The target is the DUF4325 domain-containing protein from Enterococcus.

Target sequence: MEERLYISELIKSDLAVSSEKASIVFNKLQKNLKLNVSTIIDFSGIKSLTTAFLNVAIGELYRYEKKDTLNKYISIDVSTLSKLQIDKVKMVMDNSRTKYNSELKKKIDEVTLHGETD

Starting minibinder sequence: SVQELRRRVLRAAEAADEEVQDHLRRALAELERRAQRSPRARRRAERKLRRLEQIVRDAYPDHFRQ

Computed backbone of the complex, before any changes:
Amino acid sequence: MEERLYISELIKSDLAVSSEKASIVFNKLQKNLKLNVSTIIDFSGIKSLTTAFLNVAIGELYRYEKKDTLNKYISIDVSTLSKLQIDKVKMVMDNSRTKYNSELKKKIDEVTLHGETD
Amino acid sequence: SVQELRRRVLRAAEAADEEVQDHLRRALAELERRAQRSPRARRRAERKLRRLEQIVRDAYPDHFRQ
């Protein structure tokens, strides 16, 4: 099952710049993932797209899901983005995955490396 | 048992990227090695395994593991 998600319609704006608006997108994507609905993200009509928005709307998904699952169920219609915007999305996805993996590895190390002093 | 707790931790981490799973397997191997030193070391290792299970479950809630 598949849905084309028009970001400008969902957030009721052509400015994808605020974390408040980004949370609306995140919640919709997370809901679709839980329902096994594949999503095609469509940026038609978006005039401004910031990394701050992308970190919340898409990047936060990497906290809960591995790359392969997100790649399977979420796709981006790159024809609706400029080359610079495509690069921005790729950077956000890579940075978020690395960030959350590093945070978890640090927590694992904190439990295991200090176990001798317990 | 240590082996049962190890299996629970790895099961909870099924949604994790392979680099995280590899890191976790190394940590689990170290805790298993410590657990063989004495009954006291085994109890400490089991407590840490339960902590690891909780950390991983908090990171990857069951409803997101598919």
């Amino acid at each position: 099952m598949e849905e084309r998600l028009y970001i400008s319609e969902l957030i009721k704006s052509d400015l994808a710049v605020s974390s408040e608006k980004a949370s609306i997108v995140f919640n919709k994507l997370q809901k679709n993932l839980k329902l096994n609905v594949s999503t095609i993200i469509d940026f038609s009509g978006i005039k401004s797209l910031t990394t701050a928005f992308l970190n919340v709307a898409i990047g936060e998904l990497y906290r809960y899901e591995k790359k392969d699952t997100l790649n399977k169920y979420i796709s981006i219609d790159v024809s609706t983005l400029s080359k610079l915007q495509i690069d921005k999305v790729k950077m956000v996805m890579d940075n978020s995955r690395t960030k959350y993996n590093s945070e978890l590895k640090k927590k694992i190390d904190e439990v295991t490396l200090h176990g001798e002093t317990d | 048992s240590v082996q049962e707790l190890r299996r629970r931790v790895l099961r909870a981490a099924e949604a994790a990227d392979e680099e995280v799973q590899d890191h976790l397997r190394r940590a689990l191997a170290e805790l298993e090695r410590r657990a063989q030193r004495s009954p006291r070391a085994r109890r400490r290792a089991e407590r840490k395994l339960r902590r690891l299970e909780q950390i991983v479950r908090d990171a990857y809630p069951d409803h997101f593991r598919q």

Every structure and outcome here is computed, so the verdicts reflect predictions rather than measured affinities.

## Variant 1: R34H, Y60F

Binder R34, in helix 2, forms a salt bridge with target E116 and a hydrogen bond to the target's T112 backbone. Binder Y60, in a loop, rests on target L104. Is R34H with Y60F affinity-enhancing, affinity-reducing or neutral?

Prediction: Affinity-enhancing. This becomes the template, the design on which further mutations are made.

H34 makes no lasting contact, while F60 touches target Y64 as well as L104. Removing the hydroxyl may suit this hydrophobic patch, though neither mutation is tested alone.

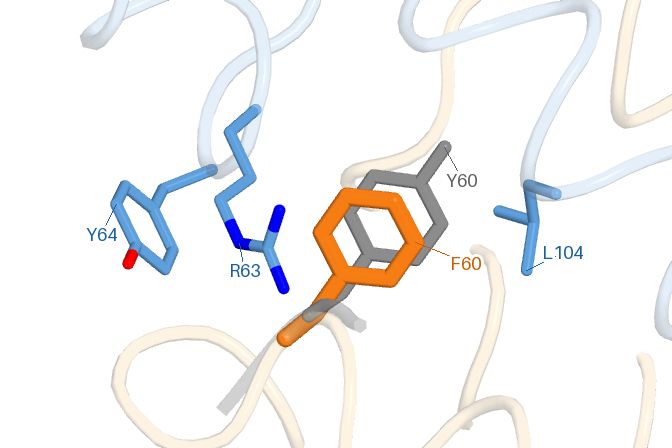
Y60F beside target R63, Y64 and L104, with the old side chain gray, the new one orange and target residues blue. Dashes in these pictures mark polar contacts in a single prediction; some don't hold up in repeat predictions, and the text doesn't count them.

## Variant 2: H23Y

Binder H23, in helix 2, lies against target K105 and I108 and hydrogen-bonds to target D109. Might H23Y bind more poorly?

Prediction: Yes, poorer binding is expected, and the template stays.

Y23 keeps these interactions and adds packing against target D109, while binder E19 settles against target K105. The contacts do not explain the loss.

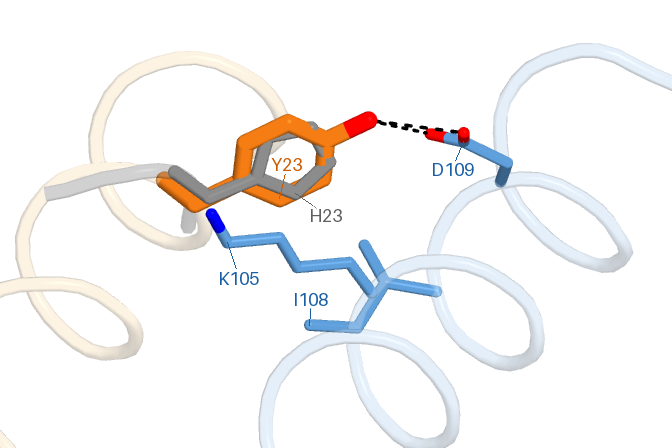
H23Y beside target K105, I108 and D109.

## Variant 3: R37M, F60I

Binder R37, in helix 2, touches target D118, and the F60 ring meets target Y64 and L104. How would you categorise R37M with F60I: enhancing, reducing or neutral?

Prediction: Affinity-reducing, so neither is kept.

M37 loses its contact, and I60 retains only target L104, although binder P61 now meets target Y64. A smaller, branched side chain may cover this patch less well than a ring, but R37M could also contribute.

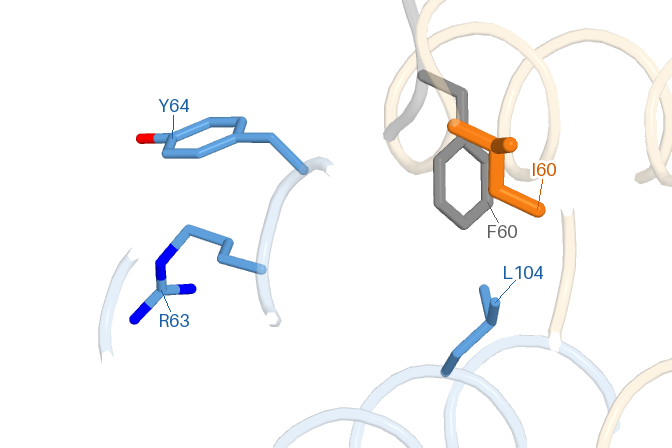
F60I beside target R63, Y64 and L104.

## Variant 4: L24F, S38G, R47L, D62K

Binder L24, in helix 2, touches target I108, and loop residue D62 pairs with target K34. Binder S38 (loop) and R47 (helix 3) have no regular partners. True or false: L24F, S38G, R47L and D62K together weaken binding?

Prediction: False; modelled binding barely shifts. The template is unchanged.

F24 still touches target I108, G38 and L47 remain unengaged, and K62 pairs with target E65. One salt bridge may simply substitute for another.

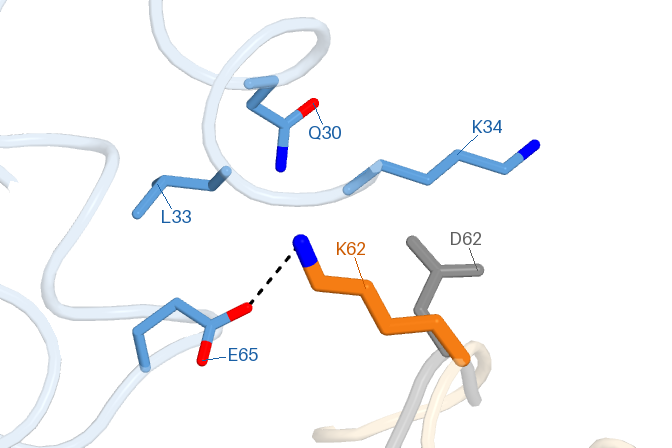
D62K beside target Q30, L33, K34 and E65.

## Variant 5: E14Y, F60I

The backbone of binder loop residue E14 hydrogen-bonds to target K66, while F60 lies on target Y64 and L104. Would you classify E14Y with F60I as enhancing, reducing or neutral?

Prediction: Affinity-reducing. Both are dropped.

Y14 only grazes target K66, binder A15 loses its backbone bond to that residue, and I60 scarcely reaches target L104. Another loss involving F60I suggests that the ring matters, though the lost backbone bonds could also be responsible.

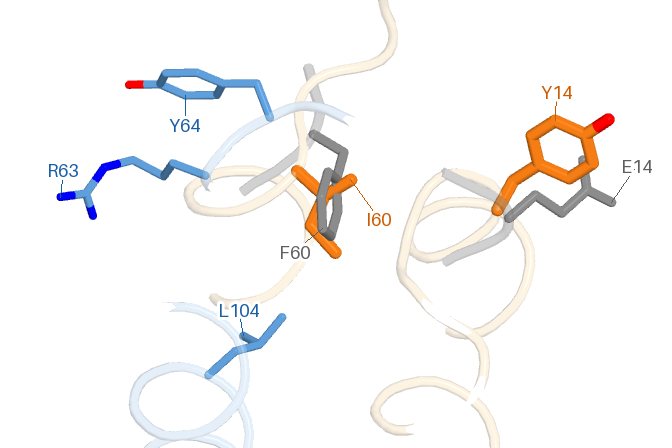
The F60I and E14Y variant, with target R63, Y64 and L104.

## Variant 6: A41L

Binder A41, in helix 3, has no persistent contact with the target. Should we expect poorer binding from A41L?

Prediction: No; binding should be similar. The template keeps alanine.

Leucine finds no partner either, probably because this position lies outside the interface. Binder I55 loses contact with target V111 at little apparent cost.

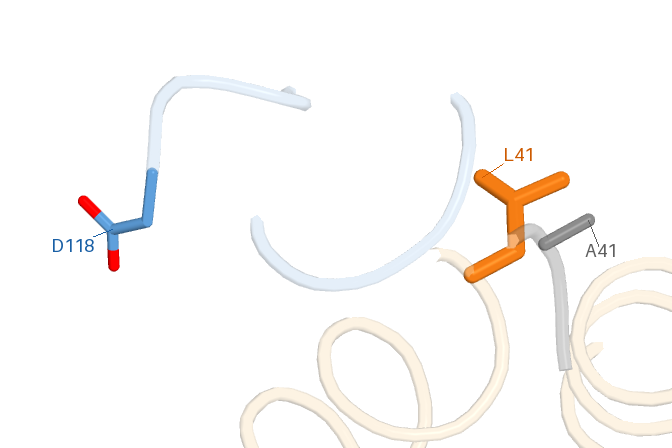
A41L, shown with target D118.

## Variant 7: A27E, L52P

Binder A27, in helix 2, sits against target T112, and L52, in helix 3, against target I108. Is the combination of A27E and L52P enhancing, reducing or neutral?

Prediction: Strongly affinity-reducing. The template stands.

No reliable bound arrangement emerges. Proline may disrupt helix 3, and glutamate may put a charge where there is little room, but their effects cannot be separated.

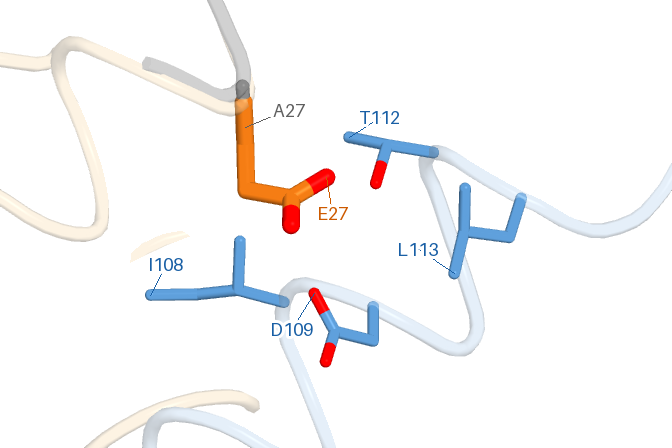
A27E laid onto the earlier design's pose, beside target I108, D109, T112 and L113.

## Variant 8: D17K

Binder loop residue D17 nestles against target K66 and N101, hydrogen-bonding to the latter and to the target's K67 backbone. True or false: D17K makes a weaker binder?

Prediction: True, it is predicted to be far weaker and is discarded.

The binder can no longer be placed with confidence. Lysine's side chain cannot accept hydrogen bonds as aspartate's does, and nearby target K66, K67 and R97 probably repel its positive charge.

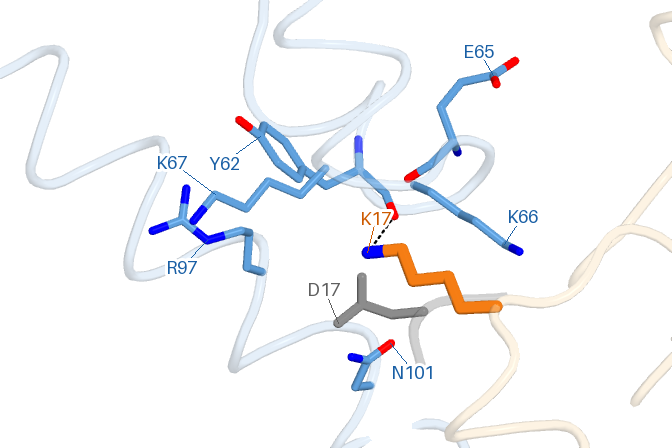
D17K beside target K66, K67, R97 and N101.

## Variant 9: D62N

Binder loop residue D62 forms a salt bridge with target K34. Does D62N, which removes the charge, enhance affinity, reduce it or leave it alone?

Prediction: Neutral. The template retains D62.

N62 has no stable partner, while binder E19 gains packing with target K105 and binder K48 pairs with target E116. As in variant 4, the original bridge appears dispensable.

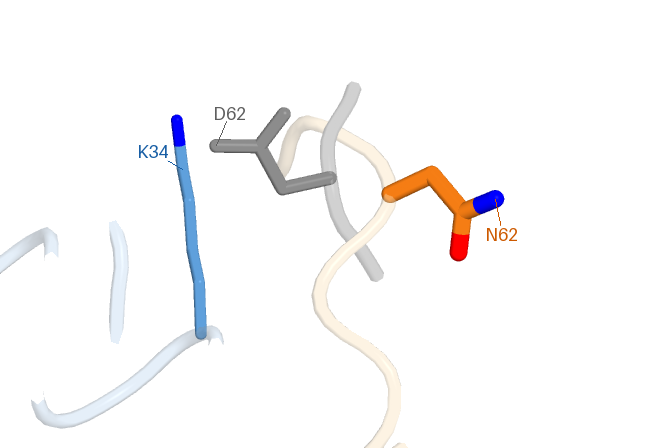
D62N beside target K34.

## Variant 10: D17S, R44Y, K48V, F60M

In the binder's loops, D17 engages target K66, K67 and N101, and F60 meets target Y64 and L104. In helix 3, R44 brushes target E116 and D118, and K48 touches target V111. Might D17S, R44Y, K48V and F60M together impair binding?

Prediction: Yes, much poorer binding is expected. None is retained.

The complex is too uncertain for contacts to be read. Losing D17 is a plausible cause given variant 8, but the other mutations may share the blame.

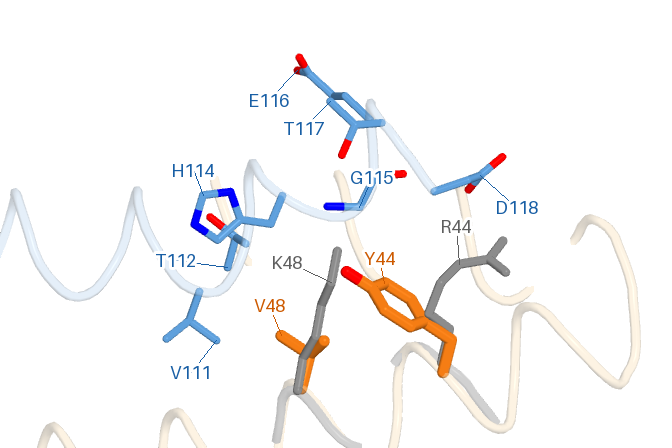
K48V and R44Y beside target V111, T112, E116 and D118.

## Variant 11: A41N

Binder A41, in helix 3, still lacks a target partner. Where does the polar mutation A41N belong: enhancing, reducing or neutral?

Prediction: Affinity-neutral, so alanine stays.

Asparagine, like leucine, makes no sustained contact, which likely explains why both are tolerated.

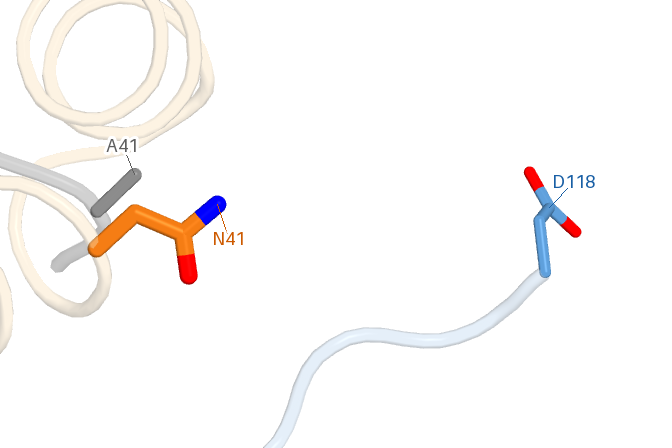
A41N, shown with target D118.

## Variant 12: H23R, K48R

Binder H23 contacts target K105, I108 and D109 from helix 2, and K48 meets target V111 from helix 3. True or false: H23R with K48R weakens binding?

Prediction: True, computed binding becomes much weaker. The pair is set aside.

R23 gains a salt bridge to target D109, and R48 one to target D118. However, R23 also brings its positive charge close to target K105, and that repulsion may outweigh the new pairings.

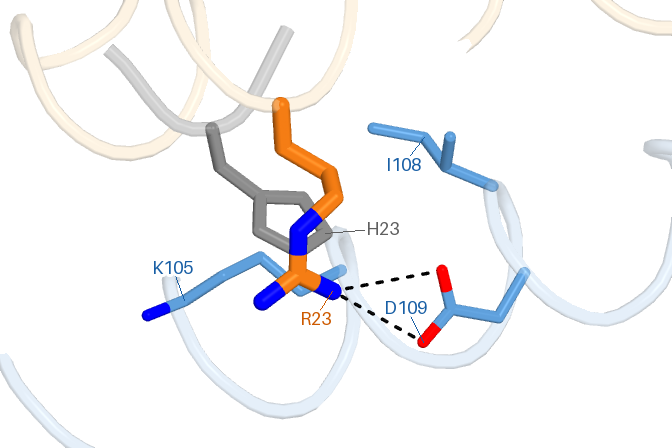
H23R beside target K105, I108 and D109.

## Variant 13: V56F

Binder V56, in helix 3, makes no consistent target contact. How would you classify V56F: enhancing, reducing or neutral?

Prediction: Affinity-enhancing. This variant becomes the template.

F56 reaches target L104 and I108, although binder I55 loses touch with target V111. The larger ring probably covers hydrophobic surface that valine is too short to reach.

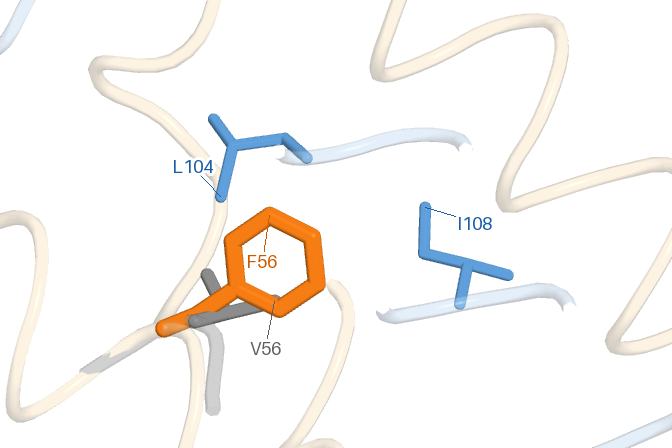
V56F beside target L104 and I108.

## Variant 14: H23M, F56I

Binder H23 touches target K105 and I108 and hydrogen-bonds to target D109, while F56 covers target L104 and I108. Might H23M with F56I bind more poorly?

Prediction: Yes, far poorer binding is expected. The template holds.

M23 touches the same neighbours without the hydrogen bond, I56 only skims its partners, and binder F64 loses target Q30 and E65. Both the missing bond and the thinner packing could contribute.

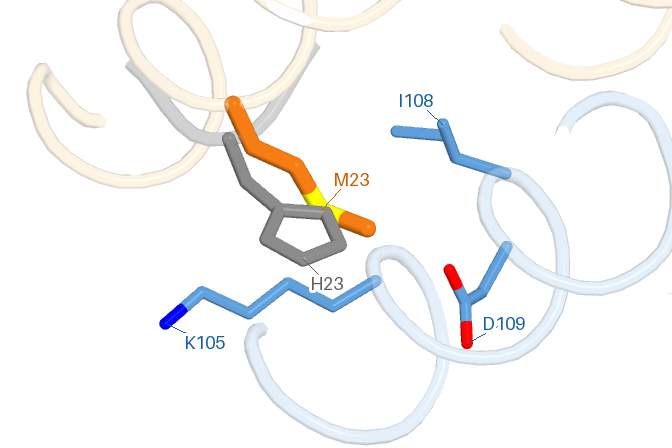
H23M beside target K105, I108 and D109.

## Variant 15: H23Y, A27T, K48R, F64Q

On the binder's helices, H23 meets target K105, I108 and D109, A27 meets target T112, and K48 meets target V111. Loop residue F64 lies against target Q30, Y64 and E65. Are H23Y, A27T, K48R and F64Q together enhancing, reducing or neutral?

Prediction: Affinity-enhancing. All four enter the template.

Y23 keeps histidine's interactions and adds packing with target D109, while T27 spans target I108 and T112. R48 lies along target V111 and T112, hydrogen-bonding to the V111 backbone, and Q64 disengages. Since H23Y alone is unfavorable in variant 2, its companions or F56 may offset or alter its effect. No single mutation can take the credit.

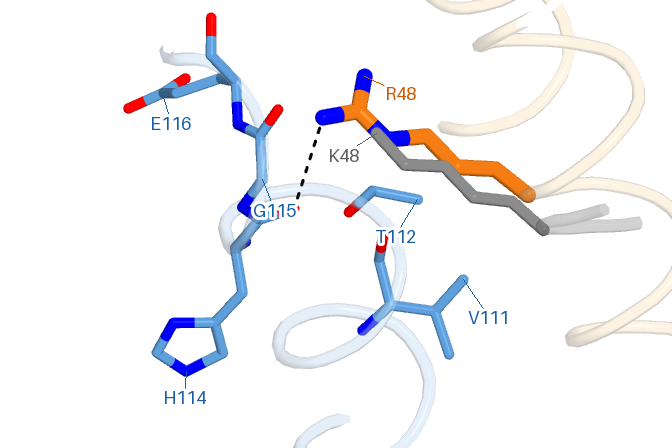
K48R beside target V111, T112 and E116.

## Variant 16: E14G, D17E, Y23H, Q36R

Binder E14 bonds through its backbone to target K66. In the same loop, D17 hydrogen-bonds to target K67 and N101 and pairs with target R97. In helix 2, Y23 contacts target K105, I108 and D109, while Q36 has no steady partner. True or false: E14G, D17E, Y23H and Q36R together weaken binding?

Prediction: True, predicted binding falls sharply. The template is kept.

G14 hardly reaches target K66. E17 keeps the bond to the target's K67 backbone but loses the R97 salt bridge and N101 hydrogen bond, perhaps because it is too long. H23 still bonds to target D109, and R36 stays unengaged. Binder T27, L31 and R48 all lose target T112, so the cost may be spread across the interface.

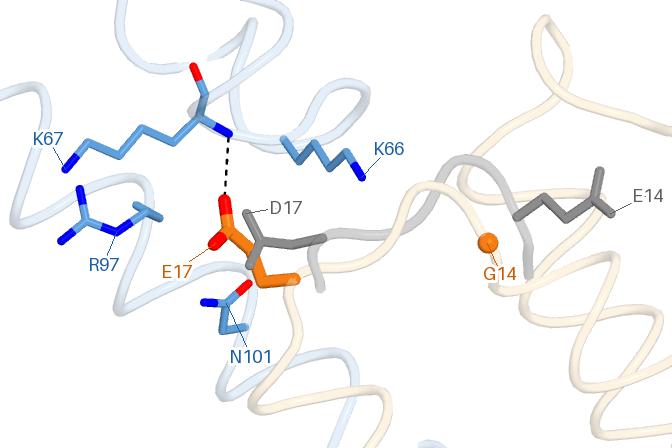
D17E and E14G beside target K66, K67, R97 and N101.

## Variant 17: V9A, E14G, D17E, T27A

Binder V9, in helix 1, has no regular target contact. E14 bonds to target K66, D17 engages target K67, R97 and N101, and T27 rests on target I108 and T112. Would you class V9A, E14G, D17E and T27A together as enhancing, reducing or neutral?

Prediction: Affinity-reducing. None is carried forward.

A9 remains unengaged and G14 preserves the backbone bond, but A27 only brushes its partners. E17 again lacks the salt bridge to target R97 and the hydrogen bond to target N101, which binder E19 also loses. This suggests, without isolating D17E, that negative charge alone is insufficient here.

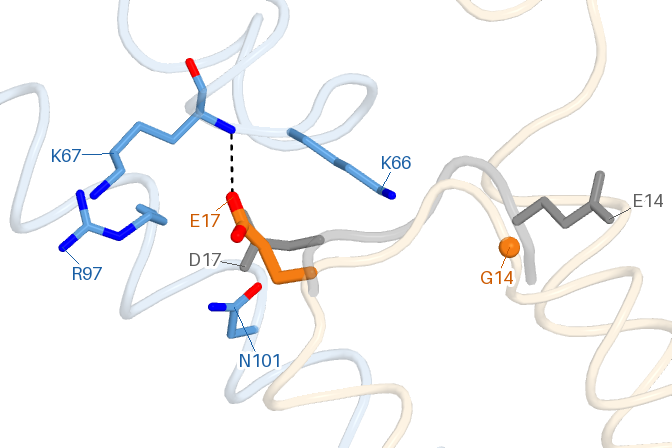
D17E and E14G, shown with target K66, K67, R97 and N101.

## What this target wants

The best design is variant 15, carrying H23Y, A27T, R34H, K48R, V56F, Y60F and F64Q. It is predicted to bind far better than the start, with a confidently modelled interface.

Final sequence: SVQELRRRVLRAAEAADEEVQDYLRRTLAELERHAQRSPRARRRAERRLRRLEQIFRDAFPDHQRQ

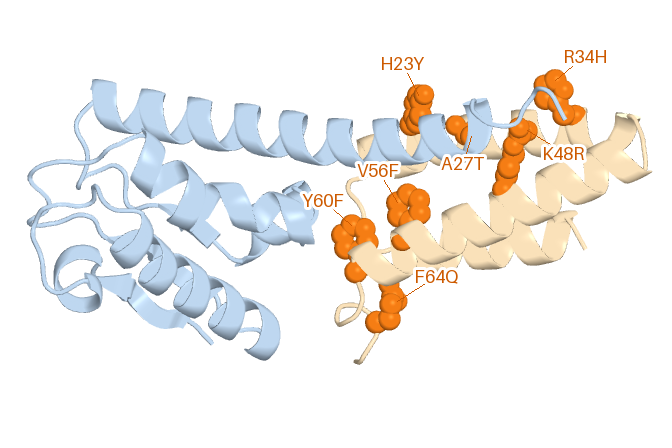
The final complex, with the target pale blue, the binder pale orange and side chains that differ from the start as orange spheres.

The predictions favor a short, negatively charged aspartate at binder position 17, facing target K67, R97 and N101, alongside a backbone bond from position 14 to target K66.

They also favor hydrophobic cover along the target helix bearing L104, I108 and V111. Phenylalanine at binder position 56 has the clearest support, and it appears to suit position 60 too, with binder V20, L24 and L52 completing the surface. Around it, binder E19 pairs with target K105, Y23 bonds to target D109, and T27 and R48 meet target T112. The last three are supported only as a group, together with F64Q.

The predictions disfavor lysine at position 17. On evidence from combined mutations, they also argue against serine or glutamate there, isoleucine at 56 or 60, arginine or methionine at 23, and glutamate at 27 with proline at 52. The changes tried at positions 41 and 62 make little predicted difference.